# Tuning a minibinder against the MPN domain of LCA_0852

The starting design is an 88-residue helical minibinder that lies against helices of its target, the MPN domain of UPF0758 protein LCA_0852 from Latilactobacillus sakei subsp. sakei. All structures and binding effects here come from computation, not measurement.

Target sequence: VVASSQMVGQRMIESLAGETQEQLLAVYLDVKNQIIQIKQLYLGTLNSSVAHPREVFKWAVQYSAAKFILVHNHPSGQLAPSTQDINFTKRIVNCGQLMGITCLDHLIIGSSQYLSLREEGYL

Starting design: MAKELIKKLMELYKEIKDEGKDELIEDVLDVLDIILDNYPFSKDDEKKFEKMFDKAVDKFKSGKGRAELLKDLGEILRDVKEIIEKNQ

Co-folded model of the target and the binder:
Amino acid sequence: VVASSQMVGQRMIESLAGETQEQLLAVYLDVKNQIIQIKQLYLGTLNSSVAHPREVFKWAVQYSAAKFILVHNHPSGQLAPSTQDINFTKRIVNCGQLMGITCLDHLIIGSSQYLSLREEGYL
Amino acid sequence: MAKELIKKLMELYKEIKDEGKDELIEDVLDVLDIILDNYPFSKDDEKKFEKMFDKAVDKFKSGKGRAELLKDLGEILRDVKEIIEKNQ
């Protein structure tokens, strides 16, 4: 059961240890905050042409998720979100609100730390 | 889900058209894209809507022809709504 961003953040730090490429993942959750699936949505350097709400929600619908958390790593260890990270997340949050499938947060994963966009006030 | 979503998009479309809330256009396009990707349309309808949607997206990205964009977007929304409601 996922009770906090810290639980997901710590798990993803461990899971993404040693990765040299950026990835975007979603942690899909049911109504009771149990993880349904952790899905890699994109591998490689993110840009606006490949990181798209369609892919996030395709899998959300297929898994019957009630909510989800976006996760993406910075192999450099830098935690600060880019403007592109922030804008993409806001698009996803807006879509989620309309669809009733809530994007709870977006976590940036560094080497041994994570940053929550929600905790830092970007959302 | 699809039926409720298309009704919501029609409401947002009216806010864009009647109240000038153009910041909602991208949200309508994004959710419409998701509906088109997930609803089991016939192959002919899928091809039709893909073409119409791509045209609307191109007009949105160009930033010109607001009236023409809204006409095209309204057409897609009405056609999609009709099919979804007919199949219920």
């Amino acid at each position: 059961v996922v009770a906090s961003s810290q639980m997901v953040g710590q798990r993803m730090i461990e899971s993404l240890a040693g990765e040299t490429q950026e990835q975007l993942l979603a942690v899909y959750l049911d109504v009771k905050n149990q993880i349904i699936q952790i899905k890699q949505l994109y591998l490689g350097t993110l840009n606006s042409s490949v990181a798209h709400p369609r892919e996030v929600f395709k899998w959300a619908v297929q898994y019957s998720a009630a909510k989800f958390i976006l996760v993406h790593n910075h192999p450099s260890g830098q935690l600060a979100p880019s403007t592109q990270d922030i804008n993409f997340t806001k698009r996803i949050v807006n879509c989620g609100q309309l669809m009733g499938i809530t994007c709870l947060d977006h976590l940036i994963i560094g080497s041994s730390q994570y940053l929550s966009l929600r905790e830092e006030g970007y959302l | 889900m699809a039926k409720e979503l298309i009704k919501k998009l029609m409401e947002l479309y009216k806010e864009i058209k009647d109240e000038g809330k153009d910041e909602l256009i991208e949200d309508v396009l994004d959710v419409l894209d998701i509906i088109l990707d997930n609803y089991p349309f016939s192959k002919d309808d899928e091809k039709k809507f893909e073409k119409m949607f791509d045209k609307a997206v191109d007009k949105f990205k160009s930033g010109k022809g607001r009236a023409e964009l809204l006409k095209d977007l309204g057409e897609i929304l009405r056609d999609v709504k009709e099919i979804i409601e007919k199949n219920q």

Binder helix 2 supplies most of the interface. Its Val31 and Ile34 cover a hydrophobic patch formed by target Phe57, Cys95, Leu98 and Met99. On one side, binder Glu26 and Asp30 form salt bridges with target Arg91, and binder Asp27 rests on target Asn94. On the other, binder Asp33 and Asp37 pair with target Arg54. From binder helix 1, Leu5 meets target Met99, while Lys8 and Leu12 meet target Leu98.

Every mutation is in the binder. Each design is built on and compared with the best so far, called the reference.

## The middle of helix 2

After Asp30Met/Asn38Gln, the predicted affinity is lower. Met30 lies against target Pro53, Arg91 and Cys95 but cannot form aspartate's salt bridge, while Gln38 settles against target Lys58. The lost charge pair is a plausible cause, although this design cannot separate the mutations.

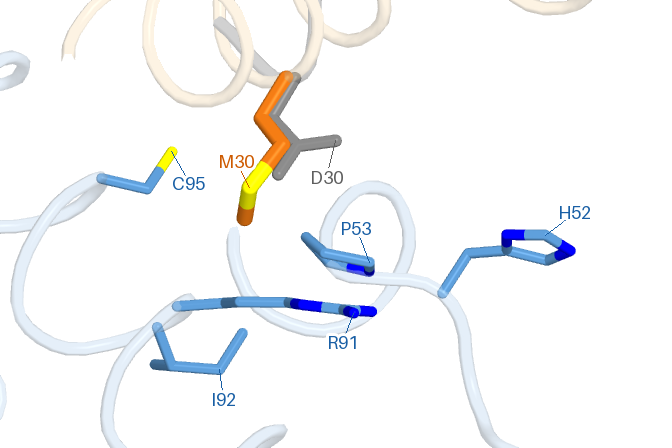
Asp30Met near target Pro53, Arg91 and Cys95, with the old side chain in gray, the new one in orange and target residues in blue. These views use one predicted model apiece and draw its polar contacts as dashes; the text counts only contacts that most of the models share.

The Ile34Tyr variant is predicted to bind far worse. Ile34 fits among target Phe57, Cys95 and Met99, whereas the tyrosine design cannot be placed reliably on the target. A large ring with a polar tip probably suits this hydrophobic site poorly.

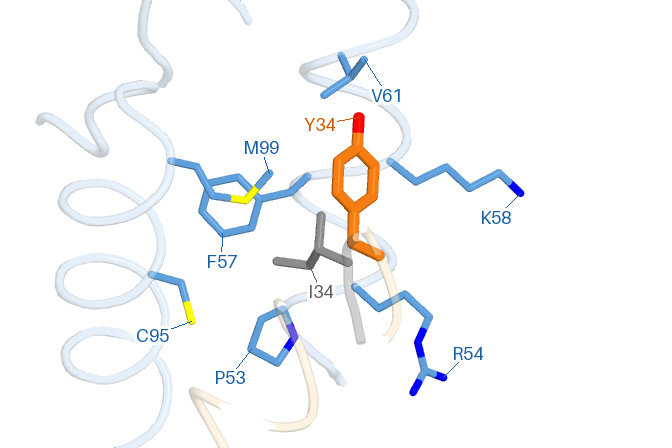
Ile34Tyr among target Phe57, Cys95 and Met99.

The computed effect of Asp30Val is a reduction in binding. Valine keeps the contacts with target Pro53 and Cys95 but gives up the salt bridge to target Arg91. Binder Asp27 pairs with that arginine instead and leaves target Asn94, while binder Lys8 and Asp37 also lose packing. A neighboring acid seems an incomplete substitute.

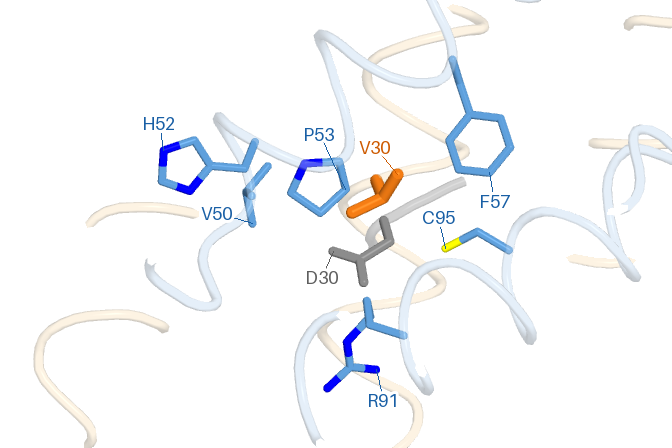
Asp30Val beside target Pro53, Arg91 and Cys95.

The Asp30Glu variant is expected to bind far more weakly than the reference. Glutamate preserves the charge that pairs with target Arg91, yet no dependable binding arrangement emerges. Since it adds only a methylene group, length appears to matter here as well as charge.

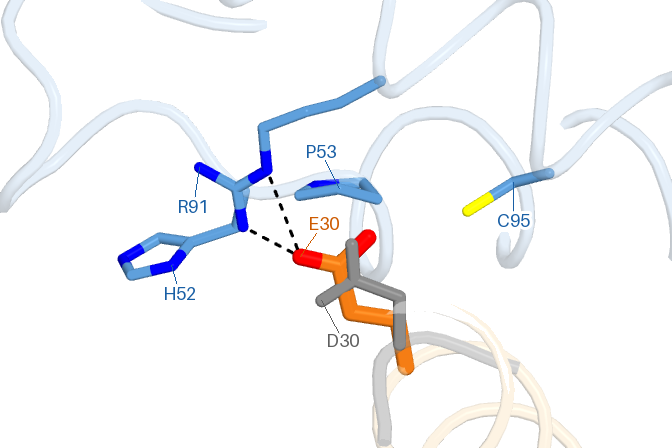
Asp30Glu with target His52, Pro53, Arg91 and Cys95.

## Around target Asn94 and Leu98

After Glu26Asp/Asp27Glu, the modelled affinity drops. The acid facing target Arg91 becomes shorter, and the one on target Asn94 becomes longer. Net charge is unchanged, which suggests that placement matters, but the complex is too uncertain to reveal new contacts or implicate either mutation.

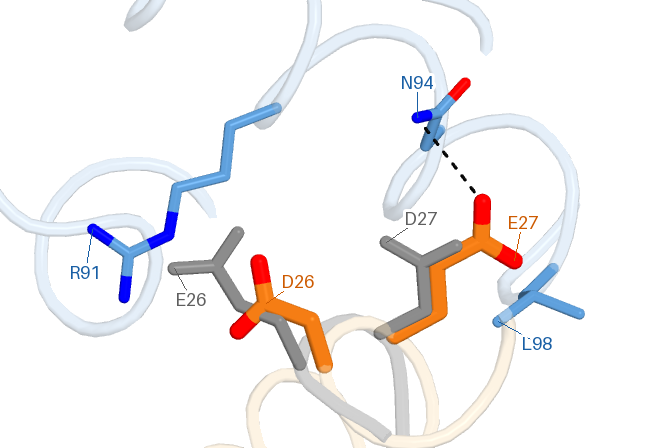
Glu26Asp/Asp27Glu near target Arg91, Asn94 and Leu98.

As for Leu12Thr, it is predicted to bind worse. Leucine packs against target Leu98, which the shorter, more polar threonine only grazes. Binder Val31 gains contact with target Met99, apparently too little to replace that hydrophobic cover.

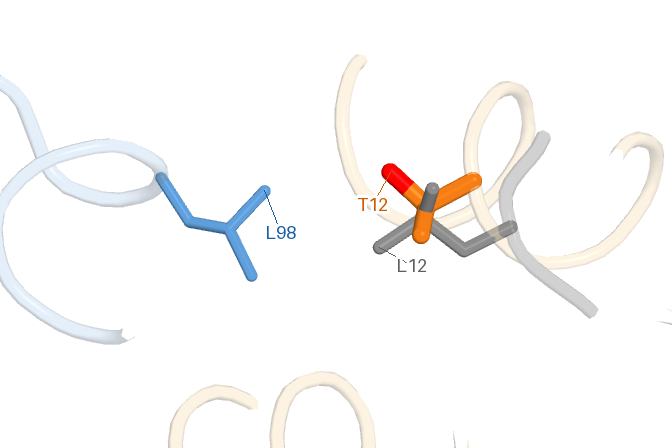
Leu12Thr opposite target Leu98.

## Along the binding face of helix 2

Judged against the reference, Asp33Asn reduces predicted binding. The amide resembles aspartate in shape but has no charge, so the salt bridge to target Arg54 disappears and little contact remains. Binder Asp37 also stops packing against that arginine, suggesting that this edge loosens in the present background.

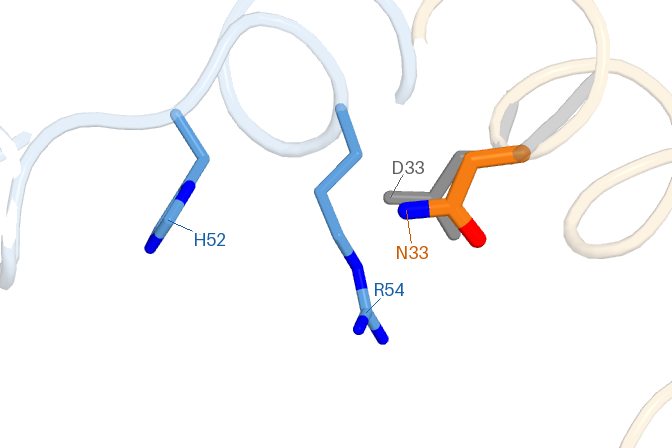
Asp33Asn beside target His52 and Arg54.

Val31Ile is expected to give weaker binding than the reference. Valine sits on target Cys95 and Leu98, while isoleucine trades Cys95 for target Met99. Binder Asp27 also moves from target Asn94 to Leu98. Even an extra methyl group may disturb how the helix sits.

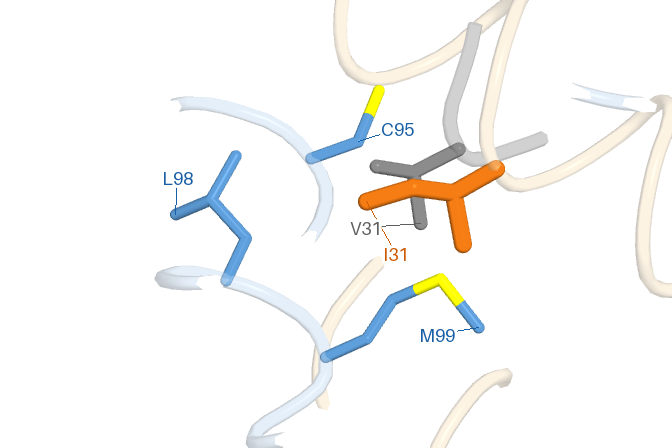
Val31Ile against target Cys95, Leu98 and Met99.

After Asp33Asn/Asp37Tyr, the predicted affinity is about the same. The salt bridges to target Arg54 are gone, but Tyr37 lies along target Arg54 and Lys58 and hydrogen-bonds to target Glu55, and binder Ile34 now reaches the arginine too. Because Asp33Asn alone is unfavorable, the tyrosine appears to compensate. The starting design remains the reference.

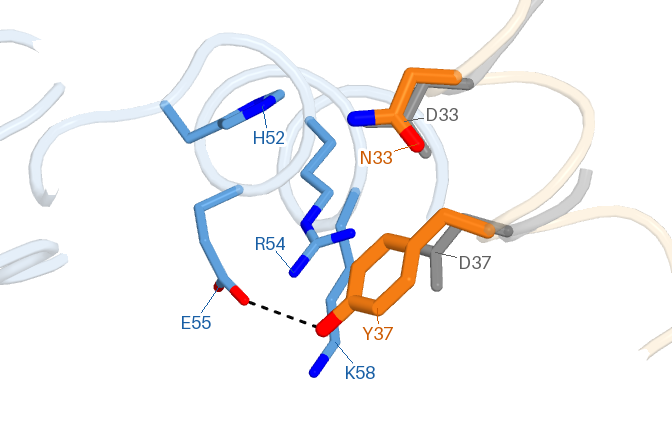
Asp33Asn/Asp37Tyr with target His52, Arg54, Glu55 and Lys58.

The Asp30Thr variant binds worse in the model. Threonine forms no salt bridge and only brushes target His52, Pro53 and Arg91. The binder shifts: its Asp27 takes over target Arg91 and its Val28 meets target Leu98, while Leu5, Lys8 and Leu12 of helix 1 lose their packing. Asp30 may therefore help position the whole binder.

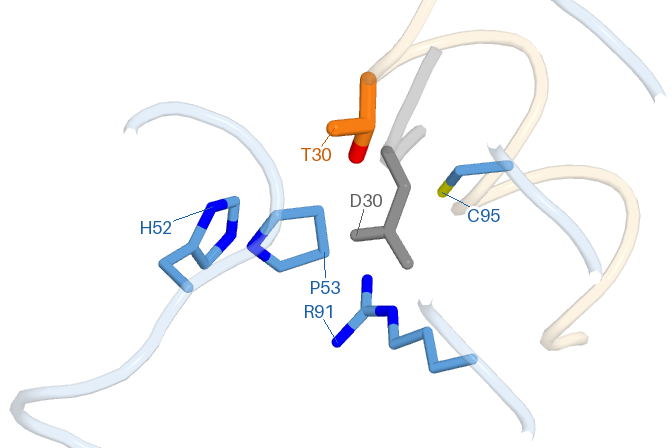
Asp30Thr near target His52, Pro53 and Arg91.

The computed effect of Asn38Ile is an improvement in binding, and this design becomes the reference. Asparagine skims target Lys58 and Val61, and isoleucine only skims Val61, so the contacts do not explain the gain. A nonpolar side chain may simply be a better neighbor for valine.

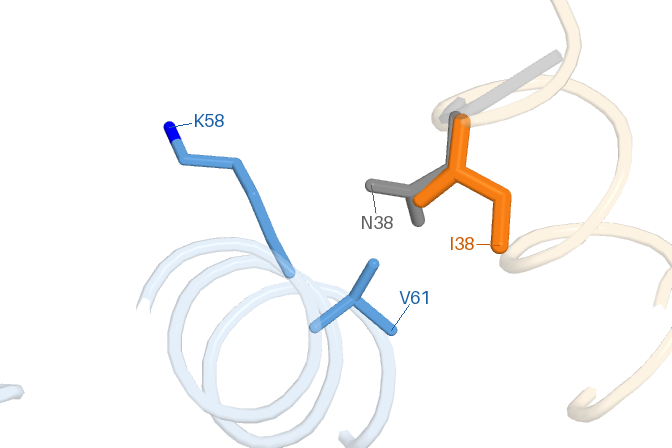
Asn38Ile beside target Lys58 and Val61.

## From target Arg91 across to Arg54

The Glu26Gln/Asp33Asn variant is expected to bind more strongly, and both mutations join Ile38 in the reference. Gln26 still lies against target Arg91 and Asn33 against target Arg54, now without salt bridges, and binder Lys8 stops packing on target Leu98. These losses do not account for the result. Asp33Asn alone is unfavorable in the starting design, but the background has changed and Glu26Gln is not tested alone, so the credit stays with the pair.

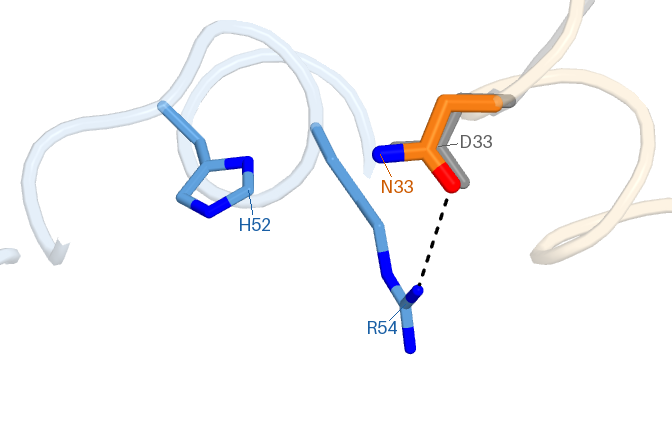
Asp33Asn with target His52 and Arg54.

After Leu5Ile/Asp27Ser, the predicted affinity is far lower. Ile5 loses leucine's contact with target Met99, and Ser27 loses aspartate's hydrogen bond to target Asn94. Binder Leu12 and Gln26 lose packing, and binder Lys8 no longer hydrogen-bonds to the backbone of target Leu98. New packing by binder Val31 and Ile38 apparently cannot compensate. Either mutation, or both, could be responsible.

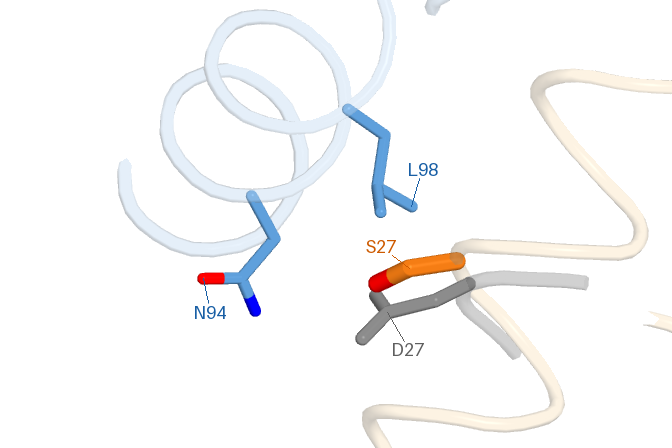
Asp27Ser near target Asn94 and Leu98.

For Asn33Glu/Ile34Phe, the prediction is much worse binding. Glu33 gains a salt bridge to target Arg54 and a hydrogen bond to target His52. Phe34, however, keeps only target Phe57 and Met99, losing isoleucine's contacts with Pro53, Arg54 and Cys95, and binder Val31 also leaves that cysteine. A poorly fitting ring would agree with Ile34Tyr, although Glu33 may share the blame.

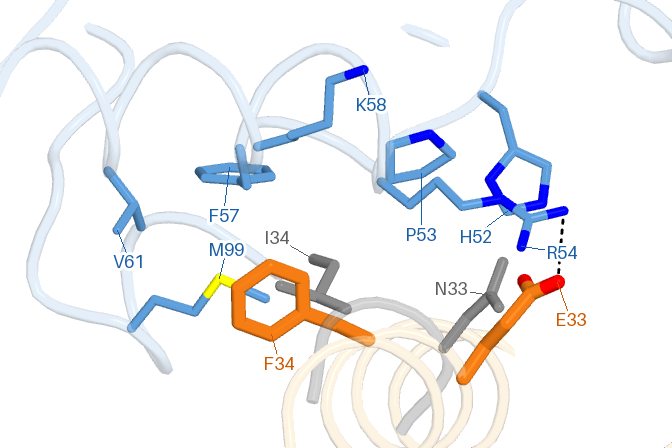
Asn33Glu/Ile34Phe among target His52, Arg54, Phe57 and Met99.

The effect of Asp30Met on its own is a large reduction in predicted binding. Methionine again touches target Pro53, Arg91 and Cys95 without a salt bridge, and binder Asp27 loses its hold on target Asn94. Together with the other variants at position 30, this suggests that nonpolar contact cannot replace a short, well-placed carboxylate.

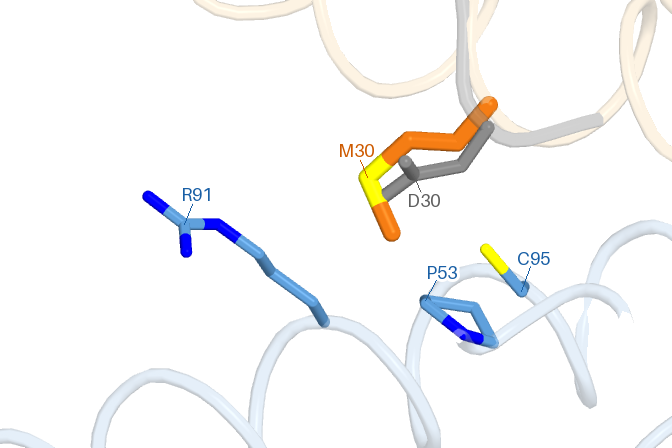
Asp30Met against target Pro53, Arg91 and Cys95.

## The edges of the interface

The Asp37Tyr variant is expected to bind more strongly than the reference, and it takes over that role. Tyrosine gives up the salt bridge to target Arg54 but spreads across target Arg54, Glu55 and Lys58, hydrogen-bonding to Glu55. Binder Ile38 now also packs against target Lys58 and Val61. The ring probably suits the long carbon stems of these charged residues, while its hydroxyl offers a polar partner.

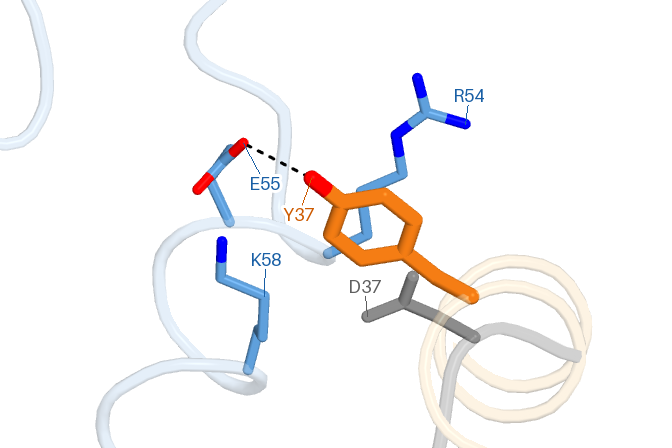
Asp37Tyr beside target Arg54, Glu55 and Lys58.

After Tyr37His, the computed affinity is lower. Histidine touches and hydrogen-bonds to target Arg54 but no longer engages target Glu55 or Lys58. Binder Ile38 also loses that lysine, and binder Met1 loses target Val61. The smaller ring seems unable to span this edge.

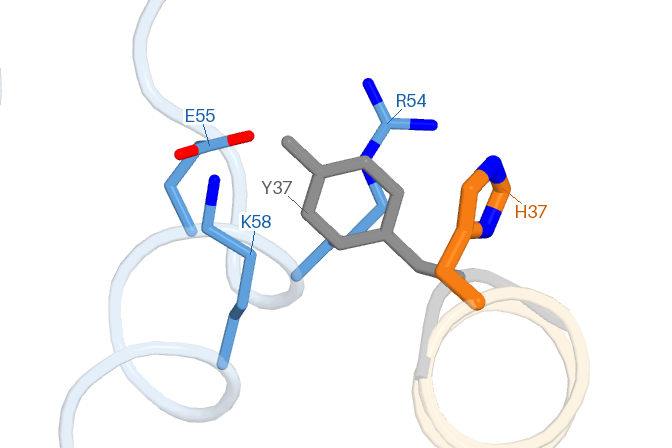
Tyr37His beside target Arg54, Glu55 and Lys58.

The Gln26Leu/Val57Ala variant is predicted to bind worse. Leu26 rests on target Arg91 as glutamine does, and binder position 57, in helix 3, has no consistent target contact with either side chain. Apart from binder Met1 leaving target Val61, the contacts offer little explanation. Lost polarity beside the arginine or looser packing within the binder could contribute.

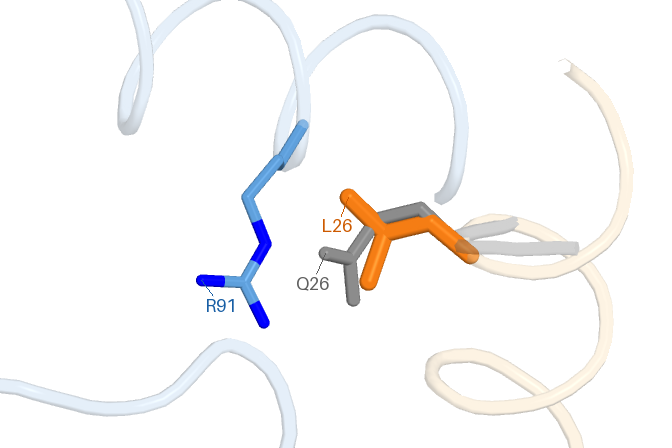
Gln26Leu next to target Arg91.

## The whole interface

The best design carries Glu26Gln/Asp33Asn/Asp37Tyr/Asn38Ile. It is predicted to bind far better than the starting design, and its interface is modelled with confidence.

Final sequence: MAKELIKKLMELYKEIKDEGKDELIQDVLDVLNIILYIYPFSKDDEKKFEKMFDKAVDKFKSGKGRAELLKDLGEILRDVKEIIEKNQ

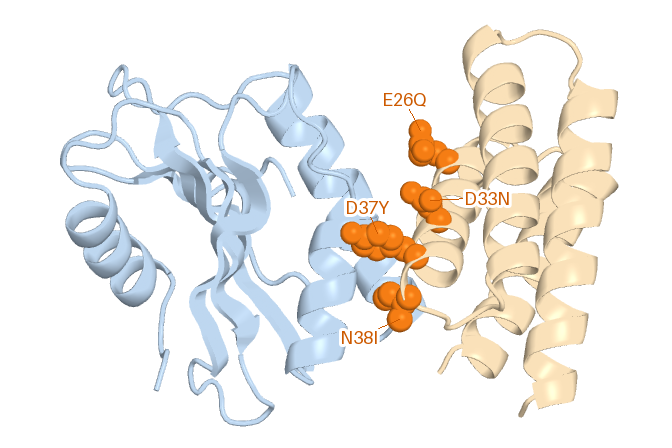
The final complex, with the target in pale blue, the binder in pale orange and side chains that differ from the start as orange spheres.

At the center, the predictions favor compact aliphatic side chains: binder Val31 on target Cys95 and Leu98, and binder Ile34 against target Pro53, Arg54, Phe57, Cys95 and Met99. Binder Leu12 and Leu5 add cover over target Leu98 and Met99, though only Leu12 is tested alone. Alongside them, binder Asp30 is preferred over every replacement tried as the partner for target Arg91, and binder Asp27 supplies a hydrogen bond to target Asn94.

At the edges, the predictions favor fewer acids than the target's arginines might suggest. The binder does best with tyrosine at 37 spanning target Arg54, Glu55 and Lys58, nonpolar isoleucine at 38 beside target Val61, and neutral amides at 26 and 33 taken together. The same predictions argue against aromatic rings at binder position 34, extra bulk at 31, a small polar residue at 12, trading tyrosine for histidine at 37, and changing the length or charge of Asp30.